# Fitting a nanobody to a DUF3237 domain

The binder covers a patch of β-strands and adjoining loops on a DUF3237 domain-containing protein from Dehalococcoidia. Arginines and glutamates mingle there with a few nonpolar side chains.

Target sequence: MPGEFYIEGKKQQETLEQLRGEEPVTGSTVASWQLAEGEVAVIGETGKRFKIHDLTLSIHNLVGNQITIRLYKPVYGIERCCYEQIFDAGSDPPGLPVINGTWAIHDVLRVTLESNNAADNNRVVDYDYMLEAMS

Starting nanobody: EVQLVESGGGLVQAGGSLGLSCSASGLISEDHSSGWYRQAPGKQREFVARIGVLGTLVYADTVKGRFTISRDNAKNTVYLQMNSLKPEDTAVYYCSSQYAYRPVYWGQGTLVTVSS

Predicted structure:
Amino acid sequence: MPGEFYIEGKKQQETLEQLRGEEPVTGSTVASWQLAEGEVAVIGETGKRFKIHDLTLSIHNLVGNQITIRLYKPVYGIERCCYEQIFDAGSDPPGLPVINGTWAIHDVLRVTLESNNAADNNRVVDYDYMLEAMS
Amino acid sequence: EVQLVESGGGLVQAGGSLGLSCSASGLISEDHSSGWYRQAPGKQREFVARIGVLGTLVYADTVKGRFTISRDNAKNTVYLQMNSLKPEDTAVYYCSSQYAYRPVYWGQGTLVTVSS
Repeated sequence: MPGEFYIEGKKQQETLEQLRGEEPVTGSTVASWQLAEGEVAVIGETGKRFKIHDLTLSIHNLVGNQITIRLYKPVYGIERCCYEQIFDAGSDPPGLPVINGTWAIHDVLRVTLESNNAADNNRVVDYDYMLEAMS
Repeated sequence: EVQLVESGGGLVQAGGSLGLSCSASGLISEDHSSGWYRQAPGKQREFVARIGVLGTLVYADTVKGRFTISRDNAKNTVYLQMNSLKPEDTAVYYCSSQYAYRPVYWGQGTLVTVSS
């Protein structure tokens, strides 16, 4: 079947998934966001490589006006903060595109959140991204 | 082992100003966020101010515009300048330091008393 492409065929869809290794990942996390920096998600796995596409967080359940979102990844063997932004749950969109594009990562990418408002403690933060394995 | 030592607390008149400092030692990584919390008698510890890993500034609404957090990385010291103090600012003030999501390190606290 060299050179043939079937849009409706399951074989074509499975082949593309095998070649790309992309999968959607969604989840939710609850923490005391005002008392300490809380871990929203840990993406990837120690000793492995991956690409992450379009990491989006939902803060629709939060009410703080200074919500800090951070990303951490390894740099020369040491986990470093590579992203830190403040958002306002009252005025910013509830769906925040924290990574708008593709990052190639080894080991893990850690996503955290903090709030300045005690009403955000024990509220849900949702996340959504595409994960592509690298071989 | 991280150690945090606060100083600068004391008695001050309402409307006055006071500066707190927090010296840190034993930090494993430079990627710490630092902050101030306070606890008044009979109340829960509450957030006051935070300076993030990349220098972002966050304040509780009750102190915004009156308090300023700053950091001197060369001295491993974090400051809290408190202006326009009110009796309700009376509390033990605690310095904090946190690396990523790991447990927060706390200082021993310094008492600030604001008299009317």

All structures and binding outcomes here are computational predictions, not assay results. Numbering is sequential along each chain, without an antibody scheme. Residues are the binder's unless marked as the target's. Each candidate is compared with the parent, the best design so far.

## Candidate 1

Problem: In which direction does G55→S/V58→R/Q98→K push predicted binding?

Solution: Sharply downward, with no reliable pose. In the parent, CDR2's V58 rests against target Q66, I86 and N116, and CDR3's Q98 hydrogen-bonds to target E37's backbone. Arginine may fit the valine's site poorly, but no mutation is tested alone.

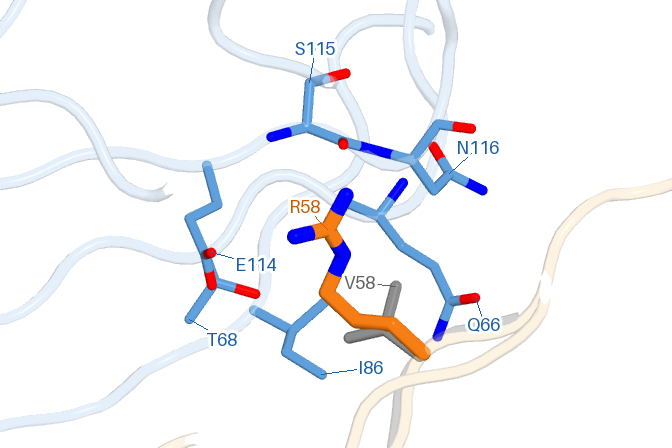
V58→R overlaid on the parent's pose near target Q66, I86 and N116, with the old side chain gray, the new orange and target residues blue. The close-ups each come from a single predicted structure, whose polar contacts are dashed; the text follows the consensus of the predictions, so the two can differ.

## Candidate 2

Problem: Weaker or stronger in prediction: the binder with D31→G/A100→E/Y101→L?

Solution: Much weaker, and its placement is uncertain. Glycine cannot keep CDR1's salt bridge to target R80, and glutamate puts charge where A100 touched target Y72.

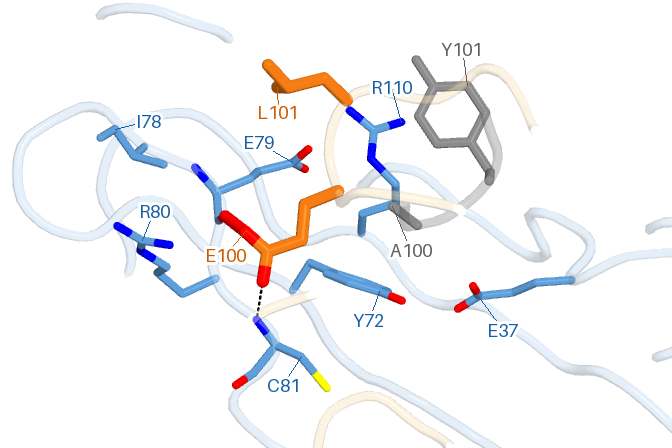
A100→E/Y101→L near target E37, Y72 and R110.

## Candidate 3

Problem: Is G52→P/L57→N/Y101→L predicted to outperform the parent?

Solution: No; it underperforms badly, without a dependable pose. Proline may distort CDR2 beside target R70 and E84, while leucine may miss Y101's contacts with target E39 and R110.

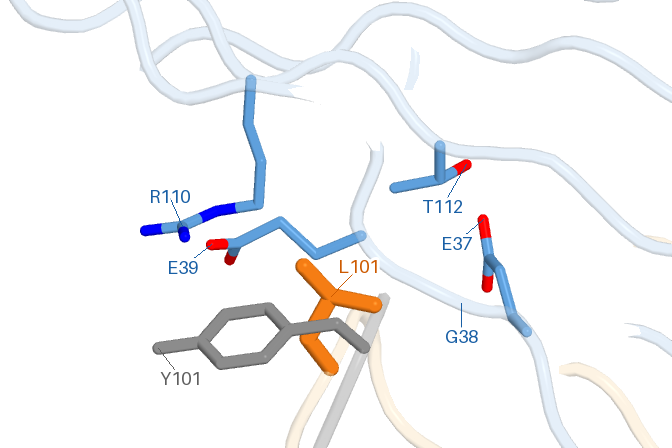
Y101→L near target E39 and R110.

## Candidate 4

Problem: How does predicted affinity respond to Y59→N/A100→D/Y101→M?

Solution: It falls steeply, and no trustworthy pose emerges. Y59 bonds to target Q66 and N116 through backbone, leaving its side chain's role unclear. Aspartate may suit target Y72's ring less than alanine does.

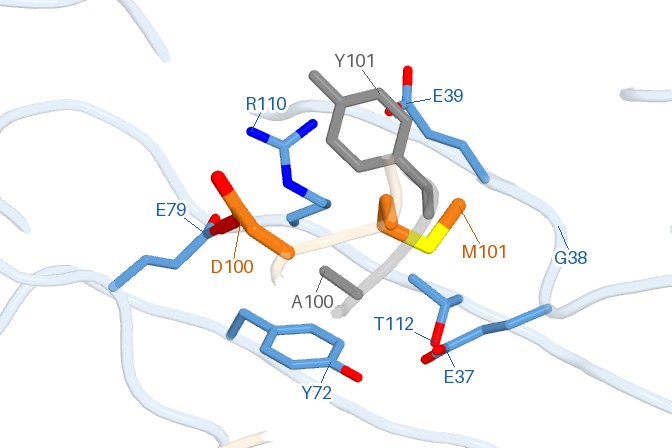
A100→D/Y101→M near target Y72, E79 and R110.

## Candidate 5

Problem: In which direction does Y99→W/A100→P/Y101→K push predicted binding?

Solution: Nowhere much; the parent stays. W99 loses the hydrogen bond to target E79's backbone, P100 keeps touching target Y72, and K101 meets target E79 and the like-charged R110. A new backbone bond from S29 to target R80 may offset the costs.

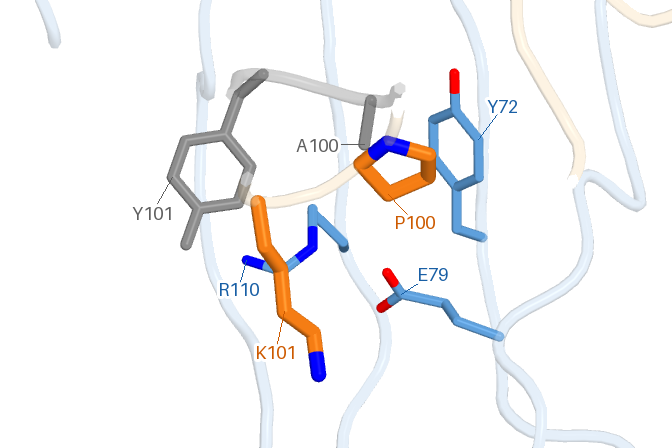
A100→P/Y101→K near target Y72, E79 and R110, with the parent overlaid on the new pose.

## Candidate 6

Problem: Weaker or stronger in prediction: the binder with V53→Y/G55→D/Y99→E?

Solution: Weaker. Y53 adds contacts with target R70 and Y72, but neither new acid finds a steady partner, and T56 loses its backbone bond to target E84. Target E79 and E84 may repel the added charges.

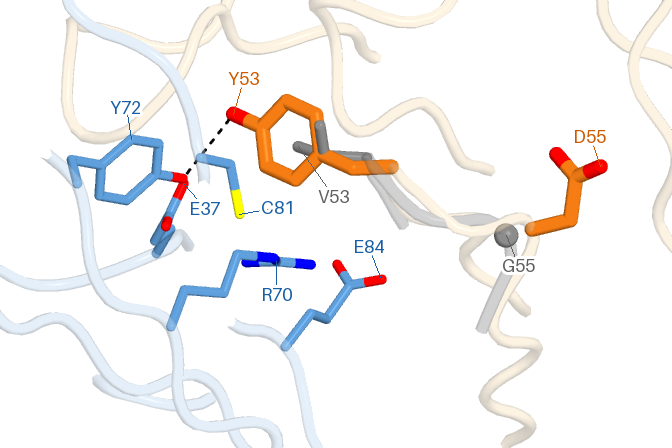
V53→Y/G55→D near target R70, Y72 and E84.

## Candidate 7

Problem: Is R50→K/A100→Y/Y101→H expected to bind better than the parent?

Solution: No; it does far worse and cannot be placed reliably. Lysine may not reproduce R50's salt bridge from CDR2 to target E114, and Y100 may crowd target Y72.

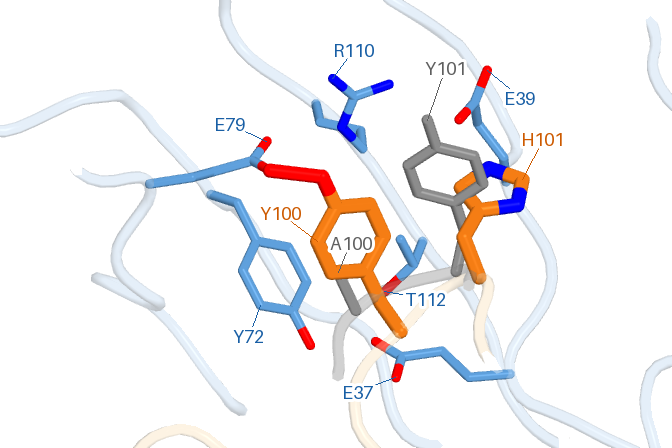
A100→Y/Y101→H near target Y72 and R110.

## Candidate 8

Problem: What happens to predicted affinity with Q98→R/Y101→T?

Solution: It falls. R98 only grazes target E37, losing glutamine's hydrogen bond, and the short T101 hardly reaches target R110. CDR3 appears to loosen, since Y99 also releases target E79.

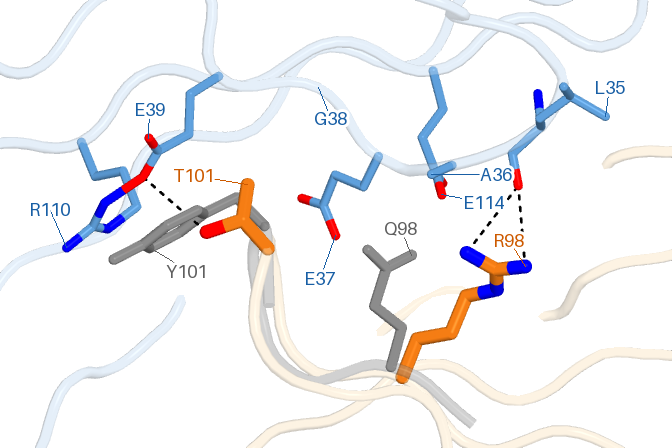
Q98→R/Y101→T near target E37, E39 and R110.

## Candidate 9

Problem: Which way does D31→E/T56→H move predicted binding?

Solution: Downward. E31 preserves the salt bridge to target R80. H56 still touches target E84 and I86 but loses its backbone bond to the former, and L54 leaves target C81, suggesting that CDR2 sits less snugly.

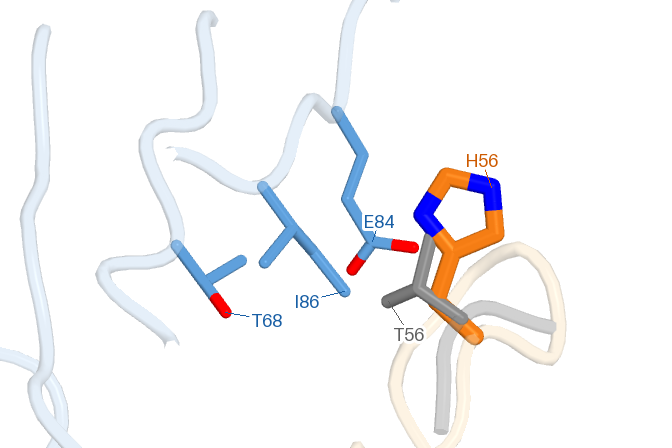
T56→H near target E84 and I86.

## Candidate 10

Problem: Weaker or stronger in prediction: the binder with S33→T/G52→N?

Solution: Stronger, and it becomes the parent. G52 scarcely reached the target, whereas N52 hydrogen-bonds to target T68 and R70 and lies against target E84. R50 also gains a bond to target T68. Filling this polar gap plausibly outweighs contacts lost by D31, L54 and T56. T33 only brushes target R70, though its contribution cannot be separated.

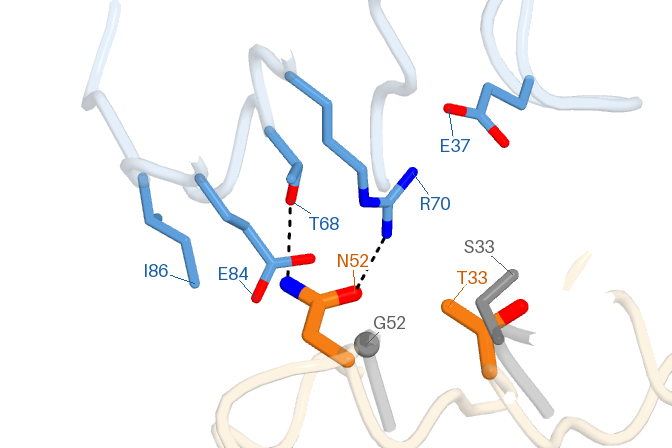
S33→T/G52→N near target T68, R70 and E84.

## Candidate 11

Problem: Is A100→I/Y101→H predicted to outperform the new parent?

Solution: No; it falls far short. In this parent, Y101 spreads across target E37, E39, Y72, R110 and T112. H101 keeps only target E39 and R110, hydrogen-bonding to the latter, while I100 adds contact with target E79. Lost packing or bulk at 100 could be responsible.

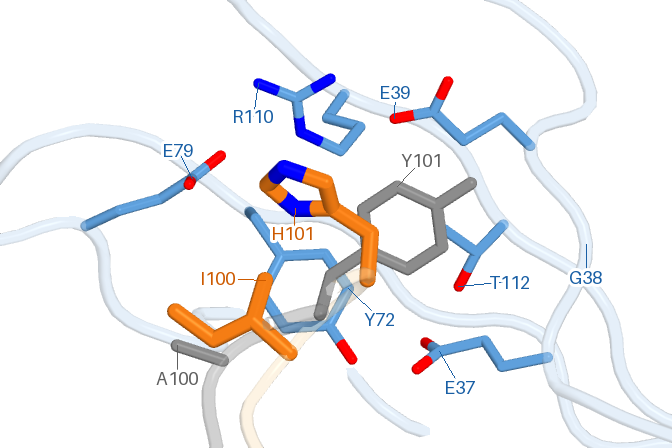
A100→I/Y101→H near target E39, Y72, E79 and R110.

## Candidate 12

Problem: How does N52→P/Y99→W affect predicted affinity?

Solution: It drops sharply. Proline stays against target E84 but cannot make asparagine's bonds to target T68 and R70. W99 trades a hydrogen bond to target R80 for contact with target E79. Both polar losses may matter.

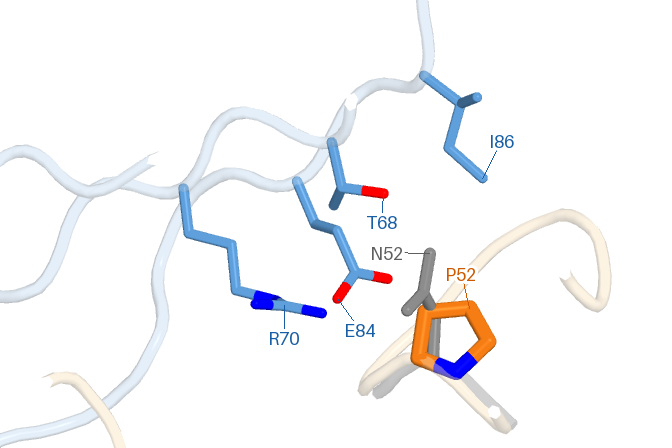
N52→P near target T68, R70 and E84.

## Candidate 13

Problem: In which direction does D31→R/L57→E push predicted binding?

Solution: Far downward, leaving no credible pose. D31 paired with target R80, so reversing its charge probably causes repulsion. L57 bonded to target Q66 through backbone, which glutamate could also do.

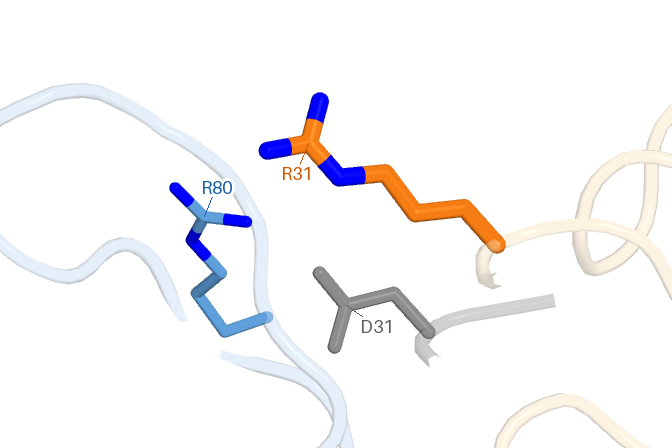
D31→R near target R80.

## Candidate 14

Problem: Weaker or stronger in prediction: the binder with R50→E/L57→Q/Y99→L?

Solution: Much weaker, with its placement unresolved. An acid replaces the salt-bridge partner of target E114, likely repelling it, and leucine lacks a polar group to replace Y99's bond to target R80.

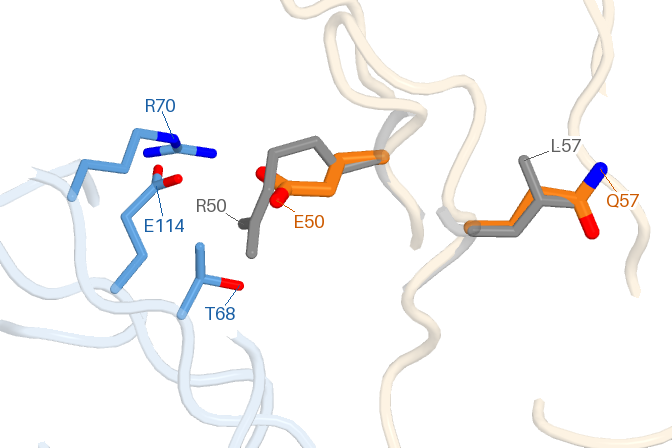
R50→E/L57→Q overlaid on the parent's pose near target T68, R70 and E114.

## Candidate 15

Problem: Is N52→E/L57→E expected to bind better than the parent?

Solution: No; it does much worse. E52 gains a salt bridge to target R70 but sits close to target E84 and E114, whose repulsion probably dominates. E57 retains the backbone bond to target Q66.

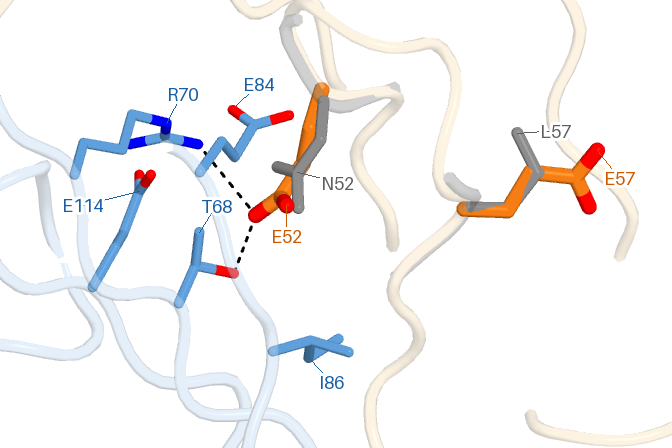
N52→E/L57→E near target R70, E84 and E114.

## Candidate 16

Problem: What happens to predicted affinity with V53→I/A100→G/Y101→G?

Solution: It rises, and all three mutations carry forward. I53 keeps valine's contacts with target C81 and E84. At 100 and 101, packing gives way to backbone hydrogen bonds: G100 to target E37, Y72 and R110, and G101 to target E37. Y99 gains contacts with target Y72 and E79. Glycine's flexibility may let CDR3 settle closer, though no single mutation can be credited.

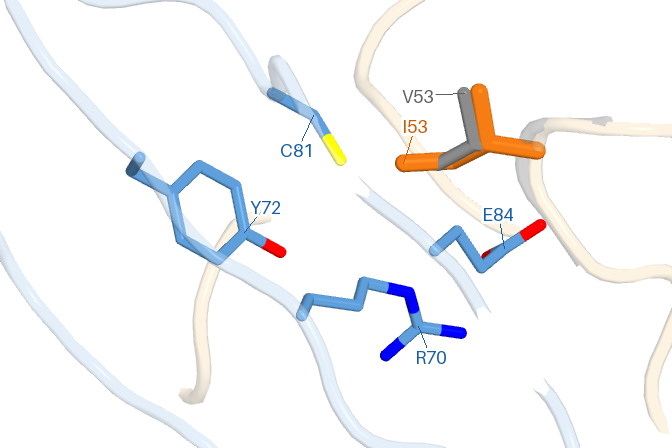
V53→I near target C81 and E84.

## Candidate 17

Problem: Which way does G100→K/G101→Y move predicted binding?

Solution: Steeply downward. K100 touches target Y72, and Y101 packs broadly and bonds to target E79 and R110. However, the glycines' backbone bonds vanish and Y99 leaves target Y72, suggesting that bulk displaces the loop.

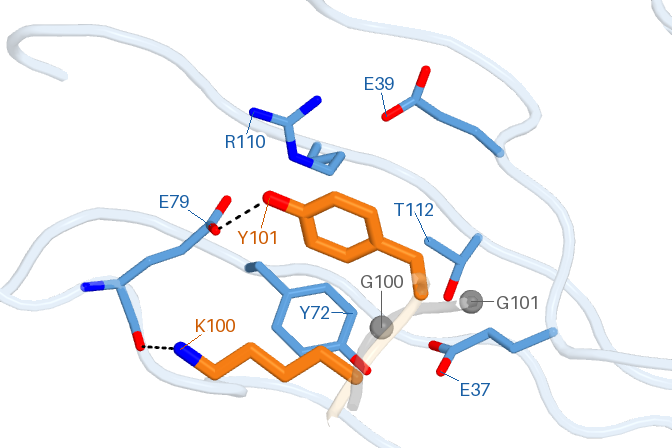
G100→K/G101→Y near target E37, Y72, E79 and R110.

## Candidate 18

Problem: Weaker or stronger in prediction: the binder with N52→G/L57→E/G100→A?

Solution: Neither; the parent stays. G52 gives up the bonds to target T68 and R70, while E57 still bonds to target Q66. A100 keeps a backbone bond to target E37 and rests on target Y72. New contacts may compensate: R50 reaches the backbones of target Q34 and S115, and I53 meets target Y72.

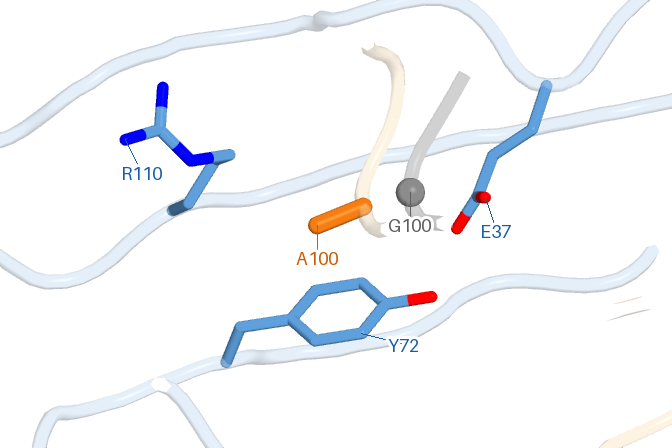
G100→A near target E37, Y72 and R110.

## What this target wants

The best design is candidate 16, carrying S33→T/G52→N/V53→I/A100→G/Y101→G. It is predicted to bind far better than the starting nanobody, with a confidently modelled interface.

Final sequence: EVQLVESGGGLVQAGGSLGLSCSASGLISEDHTSGWYRQAPGKQREFVARINILGTLVYADTVKGRFTISRDNAKNTVYLQMNSLKPEDTAVYYCSSQYGGRPVYWGQGTLVTVSS

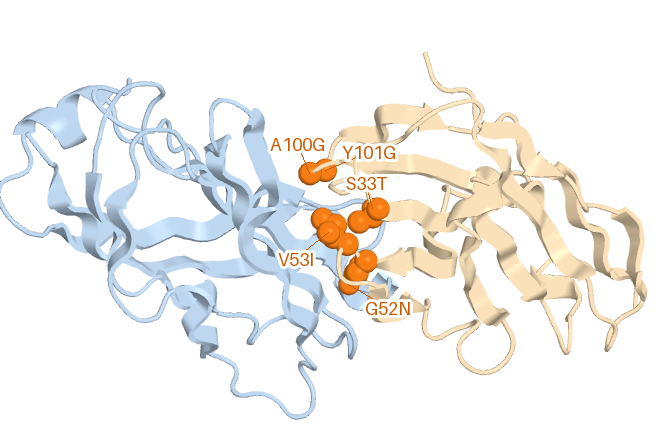
The final complex, with the target pale blue, the binder pale orange and side chains changed from the start as orange spheres.

The predictions favor an acid at 31 facing target R80 and arginine at 50 facing target E114. In CDR2, they favor neutral, polar asparagine at 52 beside target T68 and R70, although glycine holds level in one combination. Aliphatic residues at 53 and 58 lie against target C81 and Q66 respectively, while backbone bonds hold target E84 and Q66. Framework Y37 and F47, never varied, meet target L35 and Q34.

In CDR3, the predictions favor tyrosine at 99 and very small residues at 100 and 101, whose backbone can reach target E37. They disfavor candidates with reversed charges at 31 or 50, proline or glutamate at 52, or bulky or charged side chains at 100. Because mutations always come in groups, each positional preference remains an inference.